Q: The target is a MarR family transcriptional regulator from Methanobacterium.

Target sequence: MSEKILITNLKSKNNIQDAVSEVKPDRMIIISSKKAKFRDFEVKTDYMKIKNRFEDIIHKANAILNDEDDFSIIVRPDRTGVYLLWLAQMRSLNPTYVLSHGELQQLPIIPAGALGEKESEILKLADCHGFIDSKSVNKEFGITKDSAKEYLKKLSDVGILKYFETKEFEAGEEKAHAYYSTDLLEKGKQTEDLYLMTELGRIMVYMALTSE

Starting minibinder: SEFLKKVKKMNTPEEEIKLLEEILQNDVGKVTDEDVFAVFVKAVQQMKKSDWKDFYKAMSLVFEILLLKDADDEDDSFDGFLLALLKKRRKRR

Here is the predicted structure of the unmutated complex.
């Protein structure tokens, strides 16, 4: 039998009680980076402590979410709220509400365009080193260099990859030599094009690898 | 606050995306997590299903802003290198 489950990062007892009254869930999961403060709510309540990092939120979400139950999300404005809002959008969790000035406002779910199979494989390759160039795509997948450039530009246009301008490399070069190999720095100067993996790109690969 | 007043006056997701770009390029330290949340929510509220590319772009900008706000030289990973490089690129403008 399916349950209606409320997931929220709300902190105020009154706001939590109002959310329970509005949503009328069968149970609730309160997500916090801190210890639980309140326990006496109308519904079964579990606290989930998280580290304020995307990987931990995704890992914990995979443990909670399933296809049998109905989930409602209520987020307040903080760092965890940004992560939960993003998760709700990427997993199409309906309904999702934002608490703003004492009011719940439902957000639209924006179905993300699916990455094609080739874009996904290119991202997985980029994730191996945190960067990629058109030569590597050409070599690994056997597509033309021009097609490789087109894929990388498309991913860059939507912020999944970011084009690396070698002039900007000079600003960070001293620190980079302290942390990472000369080979990485030299590749940025030697390649025709270099695209860096963004945080979004890294997370999308992580979600794809753990979605099963 | 003056930032939230600016966000309230915005009418299109393009305006919110431009604001996110400005935050990323200028000084992420001057905005709070709540400010970033407000801009992101405003942008999403104005988007339609056909705006999925704008949603990805806004999401990517939010993640980069939050990453830069948390930047720490103690992170020796490749991600720490990217953060340092992005910070240097931002300051050269």
């Amino acid at each position: 039998m399916s349950e209606k489950i409320l997931i929220t990062n709300l902190k105020s007892k009154n706001n939590i009680q109002d959310a329970v009254s509005e949503v009328k869930p069968d149970r609730m999961i309160i997500i916090s980076s801190k210890k639980a403060k309140f326990r006496d709510f109308e519904v079964k309540t579990d606290y989930m402590k998280i580290k304020n990092r995307f990987e931990d939120i995704i890992h914990k979400a995979n443990a909670i979410l399933n296809d049998e139950d109905d989930f409602s999300i209520i987020v307040r404005p903080d760092r965890t709220g940004v992560y939960l809002l993003w998760l709700a959008q990427m997993r199409s969790l309906n309904p999702t509400y934002v608490l703003s000035h004492g009011e719940l406002q439902q957000l639209p779910i924006i179905p993300a365009g699916a990455l094609g199979e080739k874009e996904s494989e290119i991202l997985k390759l980029a994730d191996c080193h945190g960067f990629i160039d058109s030569k590597s795509v050409n070599k690994e997948f056997g597509i033309t260099k021009d097609s490789a450039k087109e894929y990388l530009k498309k991913l860059s246009d939507v912020g999944i990859l970011k084009y690396f301008e070698t002039k900007e490399f000079e600003a960070g070069e001293e620190k980079a030599h302290a942390y990472y190999s000369t080979d990485l720095l030299e590749k940025g100067k030697q390649t025709e094009d270099l695209y860096l993996m963004t945080e979004l790109g890294r997370i999308m690969v992580y979600m794809a690898l753990t979605s099963e | 606050s003056e930032f939230l007043k600016k966000v309230k006056k915005m009418n299109t997701p393009e305006e919110e995306i431009k604001l996110l770009e400005e935050i990323l390029q200028n000084d992420v330290g001057k905005v709070t997590d709540e400010d970033v949340f407000a801009v992101f929510v405003k942008a999403v509220q104005q988007m339609k299903k056909s705006d999925w590319k704008d949603f990805y772009k806004a999401m990517s900008l939010v993640f980069e802003i939050l990453l830069l706000k948390d930047a720490d030289d103690e992170d020796d990973s490749f991600d720490g290198f990217l953060l340092a490089l992005l910070k240097k690129r931002r300051k050269r403008r």

All structures and effects here come from structure prediction, and no binding has been measured.

What comes of glutamate in place of the binder's Asp79?

A: Asp79, in helix 5, sits near the like-charged target Glu199. Predicted binding is about the same. The pose shifts, and the glutamate finds no lasting partner.

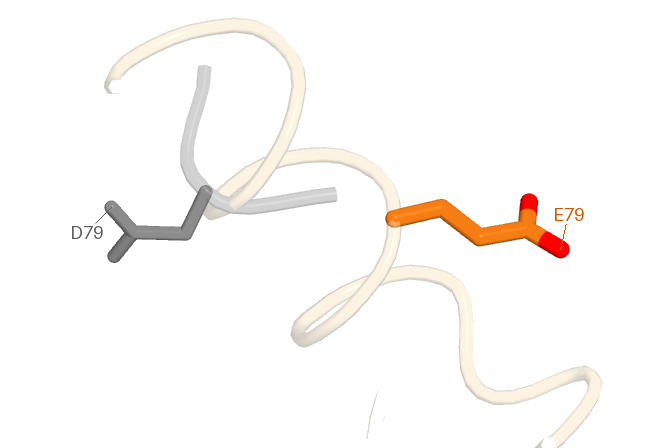
Glutamate (orange) in place of Asp79 (gray, overlaid on the new pose), with no target residues, elsewhere blue, near enough to draw. Each close-up shows one of several predicted models, with close polar atoms joined by dashes; the text counts only contacts that most of the models share.

Q: What about aspartate in place of Gln45, methionine in place of Phe55, leucine in place of Tyr56 and proline in place of Glu64?

A: In that order, the originals meet target Gln105 and Leu107; Gln89 and Ile110; Ala112, Gly113 and Met204; and, faintly, Thr198. The modelled interaction gets much weaker. Met55 and Leu56 move to target Leu107, Pro108 and Ile110. Proline may distort helix 4, but no substitution can be singled out.

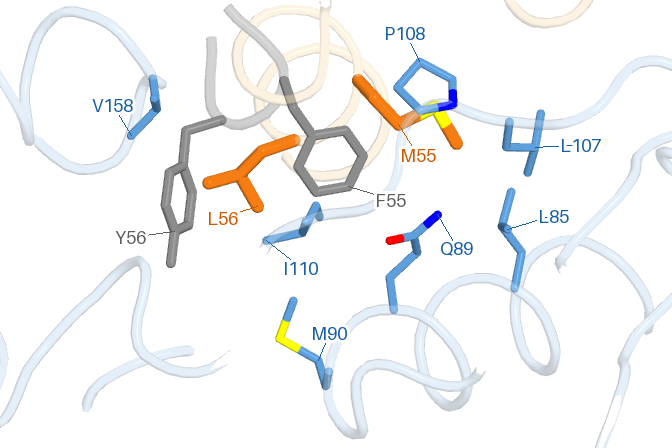
Leucine in place of Tyr56 and methionine in place of Phe55, with target Leu107, Pro108 and Ile110.

Q: And tyrosine in place of Met47, isoleucine in place of Tyr56, glutamate in place of Asp79 and serine in place of Arg89?

A: Met47 touches target Ile110 and Arg89 pairs with target Glu165, while the others sit as described. The predicted effect is neutral. Tyr47 keeps its partner, Ser89 has none, and Ile56 finds target Val158 and Ile160, perhaps compensating for the lost ring.

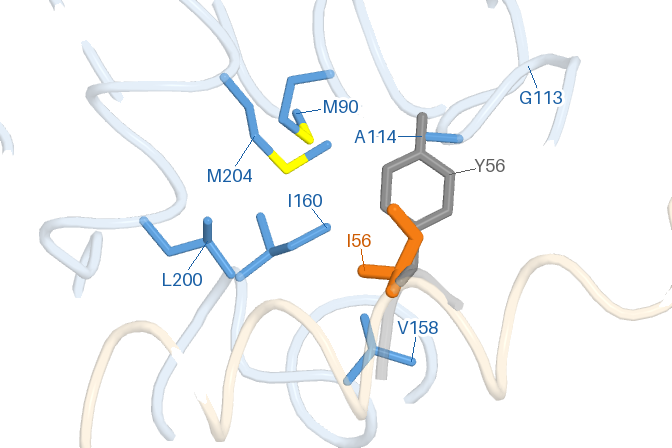
Isoleucine in place of Tyr56, with target Val158, Ile160 and Met204.

Q: What does methionine in place of Phe63 do?

A: This helix 4 ring lies against target Phe54, Trp86, Glu199, Leu200 and Ile203. The substitution is predicted to improve binding. In a shifted pose, methionine meets target Arg79, Val82 and Tyr83, and its flexibility may suit this largely nonpolar surface. This mutant becomes the parent sequence.

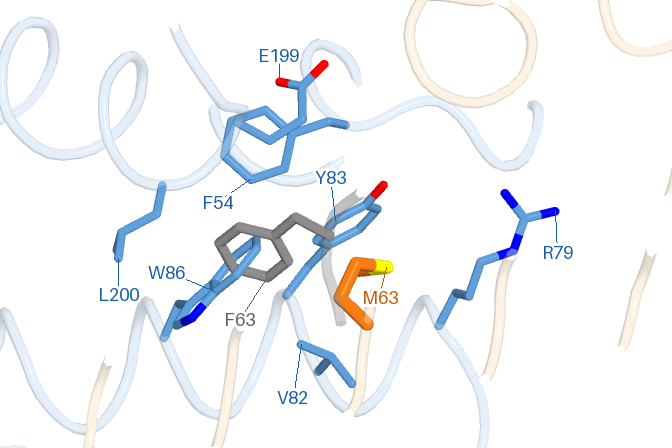
Methionine in place of Phe63, with target Arg79, Val82, Tyr83 and Trp86.

Q: And alanine in place of Ser77?

A: This loop serine touches target Arg53, and its backbone bonds to target Tyr179. Modelled binding hardly changes. Alanine loses those contacts, suggesting they are dispensable.

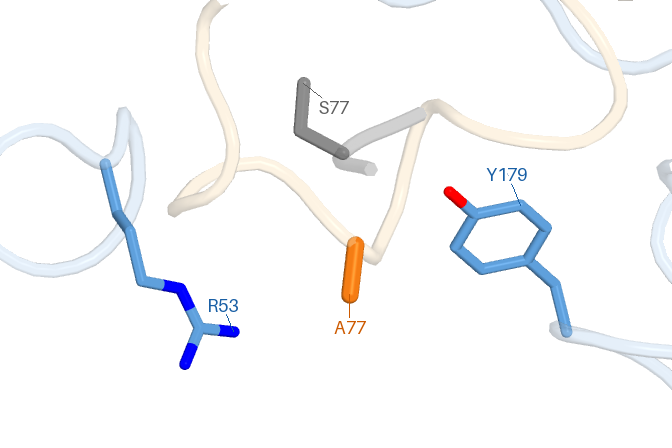
Alanine in place of Ser77, with target Arg53 and Tyr179.

Q: How about glutamate in place of Asp70, glutamine in place of Phe78, serine in place of Asp79 and glutamate in place of Lys91?

A: Both aspartates pair with target Arg79, and Asp79 also bonds to target Tyr83 near Glu199. Phe78 rests on target Tyr179, Thr198 and Glu199, while Lys91 is free. The predicted effect is positive. Glu70 keeps the salt bridge, Gln78 and Ser79 only graze the target, and Glu91 stays free. Less charge repulsion may help, though the credit cannot be divided. All four enter the parent sequence.

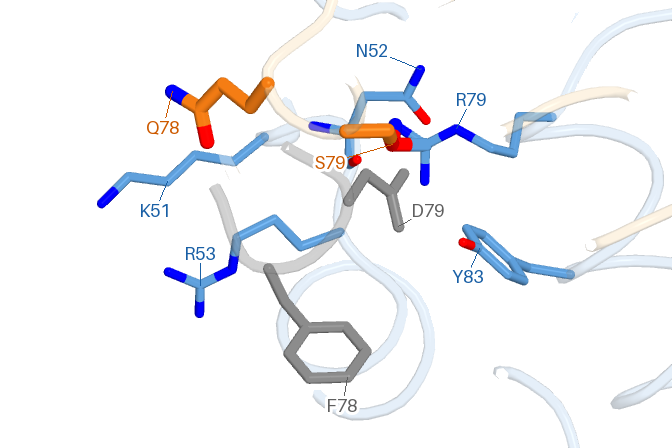
Glutamine in place of Phe78 and serine in place of Asp79, old binder overlaid, with target Arg53, Arg79 and Tyr83.

Q: What about glycine in place of Ser50?

A: This loop serine has no stable target partner. Predicted binding stays level, and glycine makes no contact either.

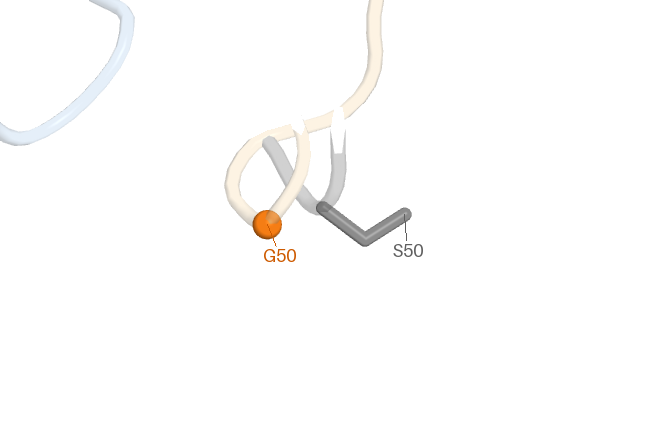
Glycine in place of Ser50, with no target residue near enough to draw.

Q: And glutamate in place of Gln45, glycine in place of Lys53, asparagine in place of Lys57 and glutamate in place of Gln78?

A: Gln45 bonds to the target backbone at Gln106, and Lys57 at Ser156 and Val158. Lys53 touches target Val158, and Gln78 is peripheral. This mutant is predicted to impair binding severely. Those hydrogen bonds disappear, Gly53 and Asn57 lose the target, and the glutamates only brush it. Lost anchoring and a helix loosened by glycine are both plausible causes.

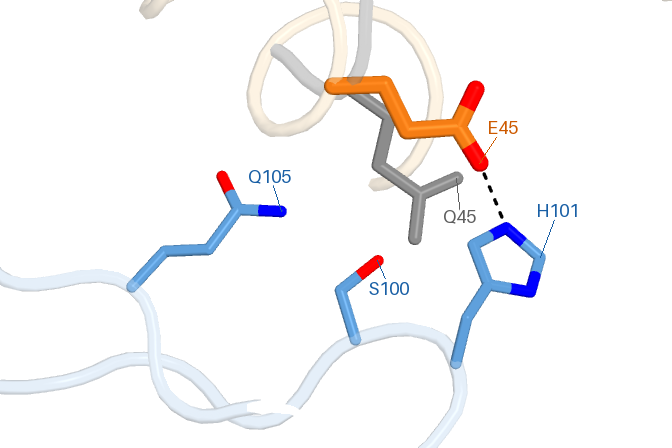
Glutamate in place of Gln45, old binder overlaid, with target Ser100, His101 and Gln105.

Q: What follows from tyrosine in place of Gln25, methionine in place of Asp33, leucine in place of Phe40 and alanine in place of Leu66?

A: Gln25 and Phe40 skim the target, while Asp33 touches its Pro77 and Leu66 its Val82. The modelled interaction is about as strong. Tyr25 bonds to target Lys162, Met33 adds target Asp78, Ala66 meets target Arg79, and Leu40 remains marginal. Gains and losses may cancel.

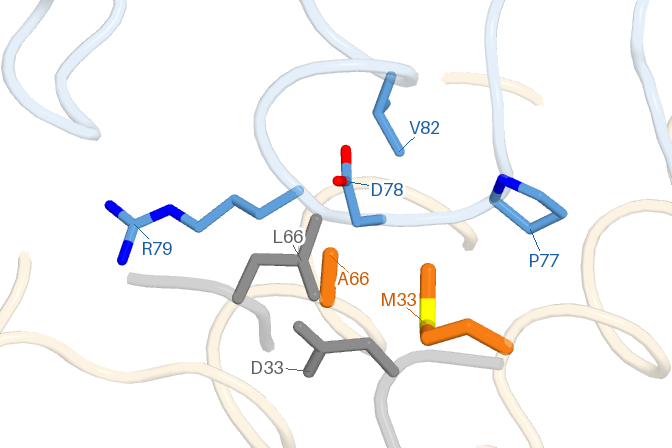
Methionine in place of Asp33 and alanine in place of Leu66, with target Pro77, Asp78, Arg79 and Val82.

Q: And leucine in place of Lys53?

A: The lysine leans on target Val158. The predicted effect is negative. Leucine keeps that contact, but the pose shifts and binder Lys57 loses its hydrogen bonds to the target backbone, which may explain the cost.

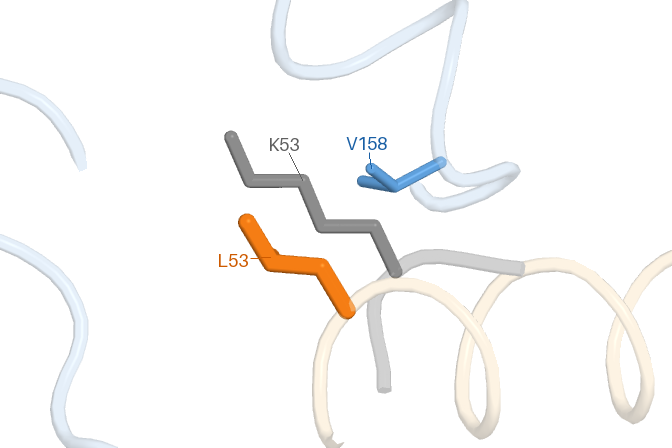
Leucine in place of Lys53, with target Val158.

Q: What about aspartate in place of Glu64?

A: Glu64 touches target Thr198 and bonds to the backbone of target Glu199. The modelled interaction gets weaker. Aspartate pairs with target Lys162 instead, and binder Lys57 again loses its bonds. The shorter side chain probably cannot reach the original partner.

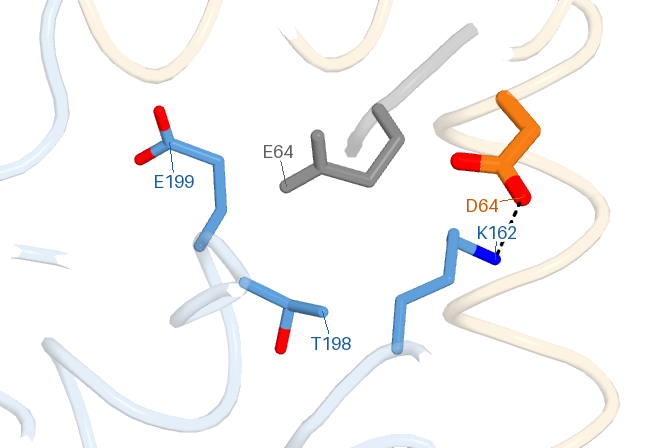
Aspartate in place of Glu64, with target Lys162, Thr198 and Glu199.

Q: How do asparagine in place of Leu24, arginine in place of Gln25, tryptophan in place of Phe55 and isoleucine in place of Val62 fare?

A: Leu24 and Gln25 scarcely reach the target, Phe55 meets its Gln89 and Ile110, and Val62 its Val82. Predicted binding is essentially unchanged. Trp55 adds target Trp86 and Met90, while the others gain nothing. A larger ring seems to fit without clear benefit.

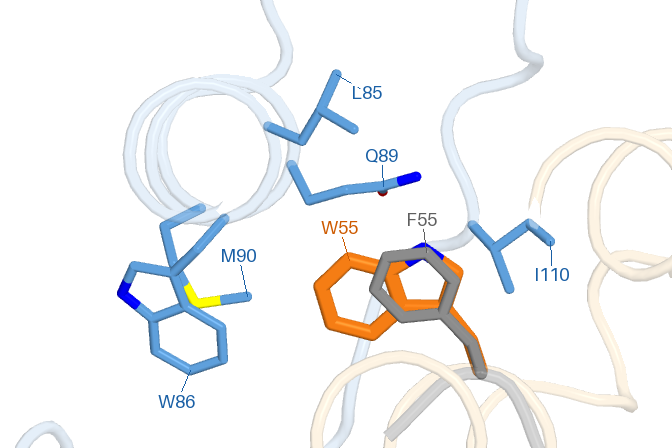
Tryptophan in place of Phe55, with target Trp86, Gln89, Met90 and Ile110.

Q: And histidine in place of Asp33?

A: Asp33, in helix 3, rests against target Pro77. The predicted effect is negligible. Histidine also reaches target Asp78, which apparently adds little.

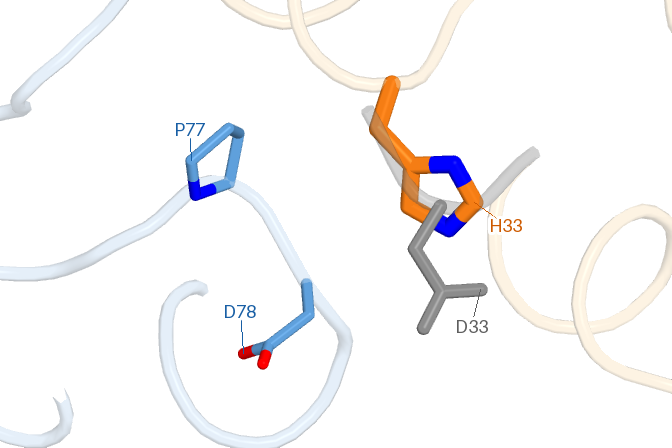
Histidine in place of Asp33, with target Pro77 and Asp78.

Q: What does glutamate in place of Tyr56 do?

A: The tyrosine nestles among target Met90, Ala112, Val158, Leu200 and Met204. The modelled interaction gets far weaker. Glutamate holds no contact and the pose shifts, probably because this hydrophobic pocket accommodates a charge poorly.

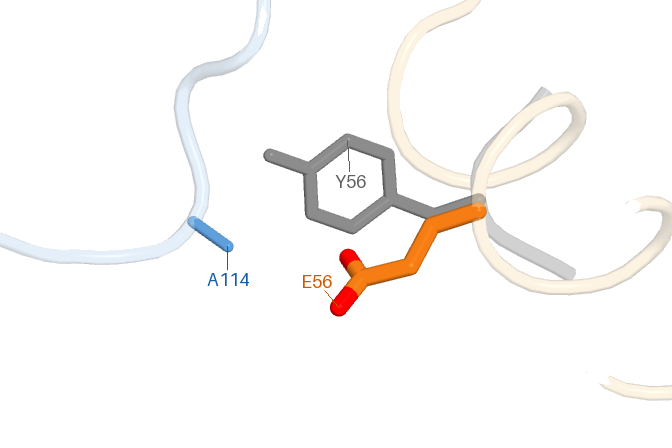
Glutamate in place of Tyr56, old binder overlaid, with target Ala114.

Q: And lysine in place of Ser60, isoleucine in place of Met63, arginine in place of Leu86 and glycine in place of Arg92?

A: Ser60 bonds to the backbone of target Gly159, and Met63 now lies among target Val82, Trp86, Glu199, Leu200 and Ile203. Leu86 is free, and Arg92 grazes target Thr182. The predicted effect is strongly negative. The binder adopts a different pose, with Lys60 against target Gly159 and Leu200, and Ile63 against target Val82, Tyr83 and Trp86. Lysine may be too bulky, or branched isoleucine may fit poorly, but neither is isolated.

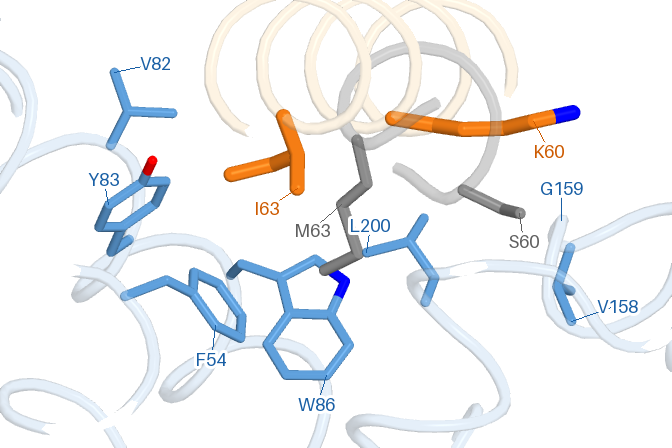
Isoleucine in place of Met63 and lysine in place of Ser60, with target Val82, Trp86, Gly159 and Leu200.

Q: What about methionine in place of Phe37, aspartate in place of Ala38, alanine in place of Ser60 and leucine in place of Met63?

A: Phe37 covers target Pro77, Asp78, Val82 and Val98, Ala38 brushes target Ser100 and His101, and the others sit as just described. Modelled binding holds steady. Asp38 bonds to target Ser100, His101 and Gln105, while the rest keep much of the old packing. Ser60's hydrogen bond is lost, so small size may matter more there, unless Asp38 compensates.

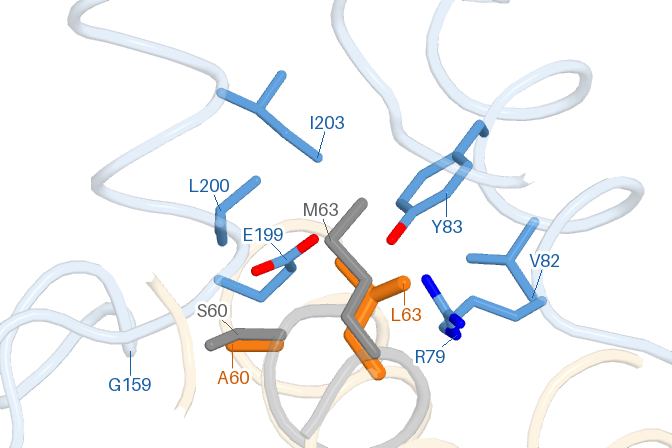
Leucine in place of Met63 and alanine in place of Ser60, with target Val82, Tyr83, Gly159 and Leu200.

Q: And alanine in place of Asp33?

A: Asp33 touches target Pro77. No real change in binding is predicted. Alanine keeps that contact, which apparently needs neither charge nor bulk.

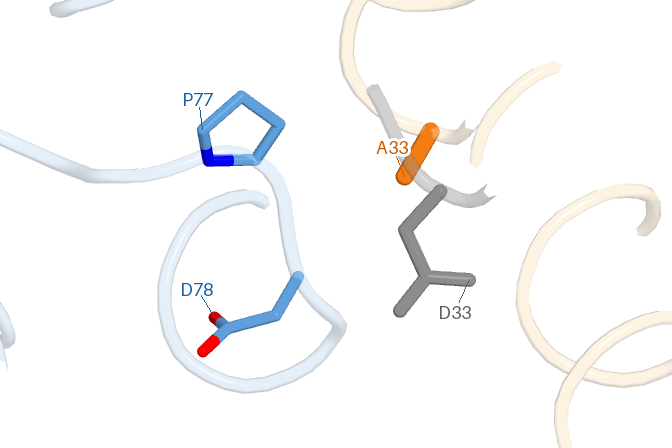
Alanine in place of Asp33, with target Pro77 and Asp78.

Q: Which design comes out best?

A: The one with methionine in place of Phe63, glutamate in place of Asp70, glutamine in place of Phe78, serine in place of Asp79 and glutamate in place of Lys91. It is predicted to bind far better than the starting design.

Final sequence: SEFLKKVKKMNTPEEEIKLLEEILQNDVGKVTDEDVFAVFVKAVQQMKKSDWKDFYKAMSLVMEILLLKEADDEDDSQSGFLLALLKKRRERR

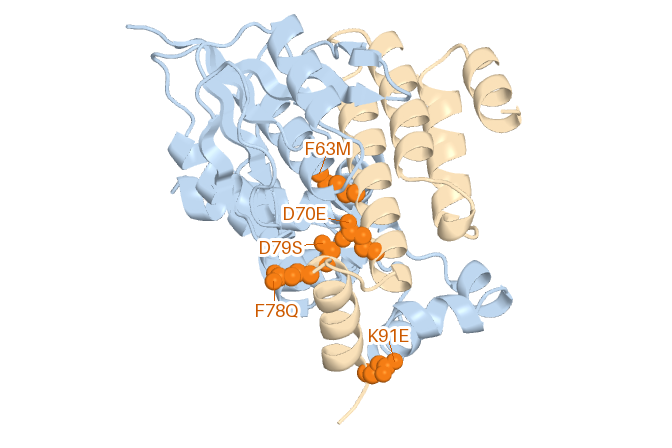
The final complex, with the target pale blue, the binder pale orange and the substituted side chains as orange spheres.

Q: What does this target want from a binder?

A: The predictions favor a hydrophobic face on binder helices 3 and 4. Phe37, Val41 and Val44 cover the target from Pro77 and Val98 to Pro108, while Phe55 and Met59 lie along the target helix bearing Trp86. Position 56 suits a large, uncharged side chain such as tyrosine, and position 63 does better with methionine than phenylalanine, with leucine tolerated in combination.

Around that core, they favor a small residue at 60 and hydrogen bonds to the target backbone from Gln45, Lys57 and Glu64. The best design also keeps Lys53, pairs Glu70 with target Arg79, and drops the acid at binder position 79. Positions 33, 50 and 77 appear forgiving.

The predictions argue against glutamate at 56, leucine at 53 and a shorter acid at 64. Less certainly, since the evidence comes from combined substitutions, they disfavor bulk at 60 and proline or glycine within helix 4.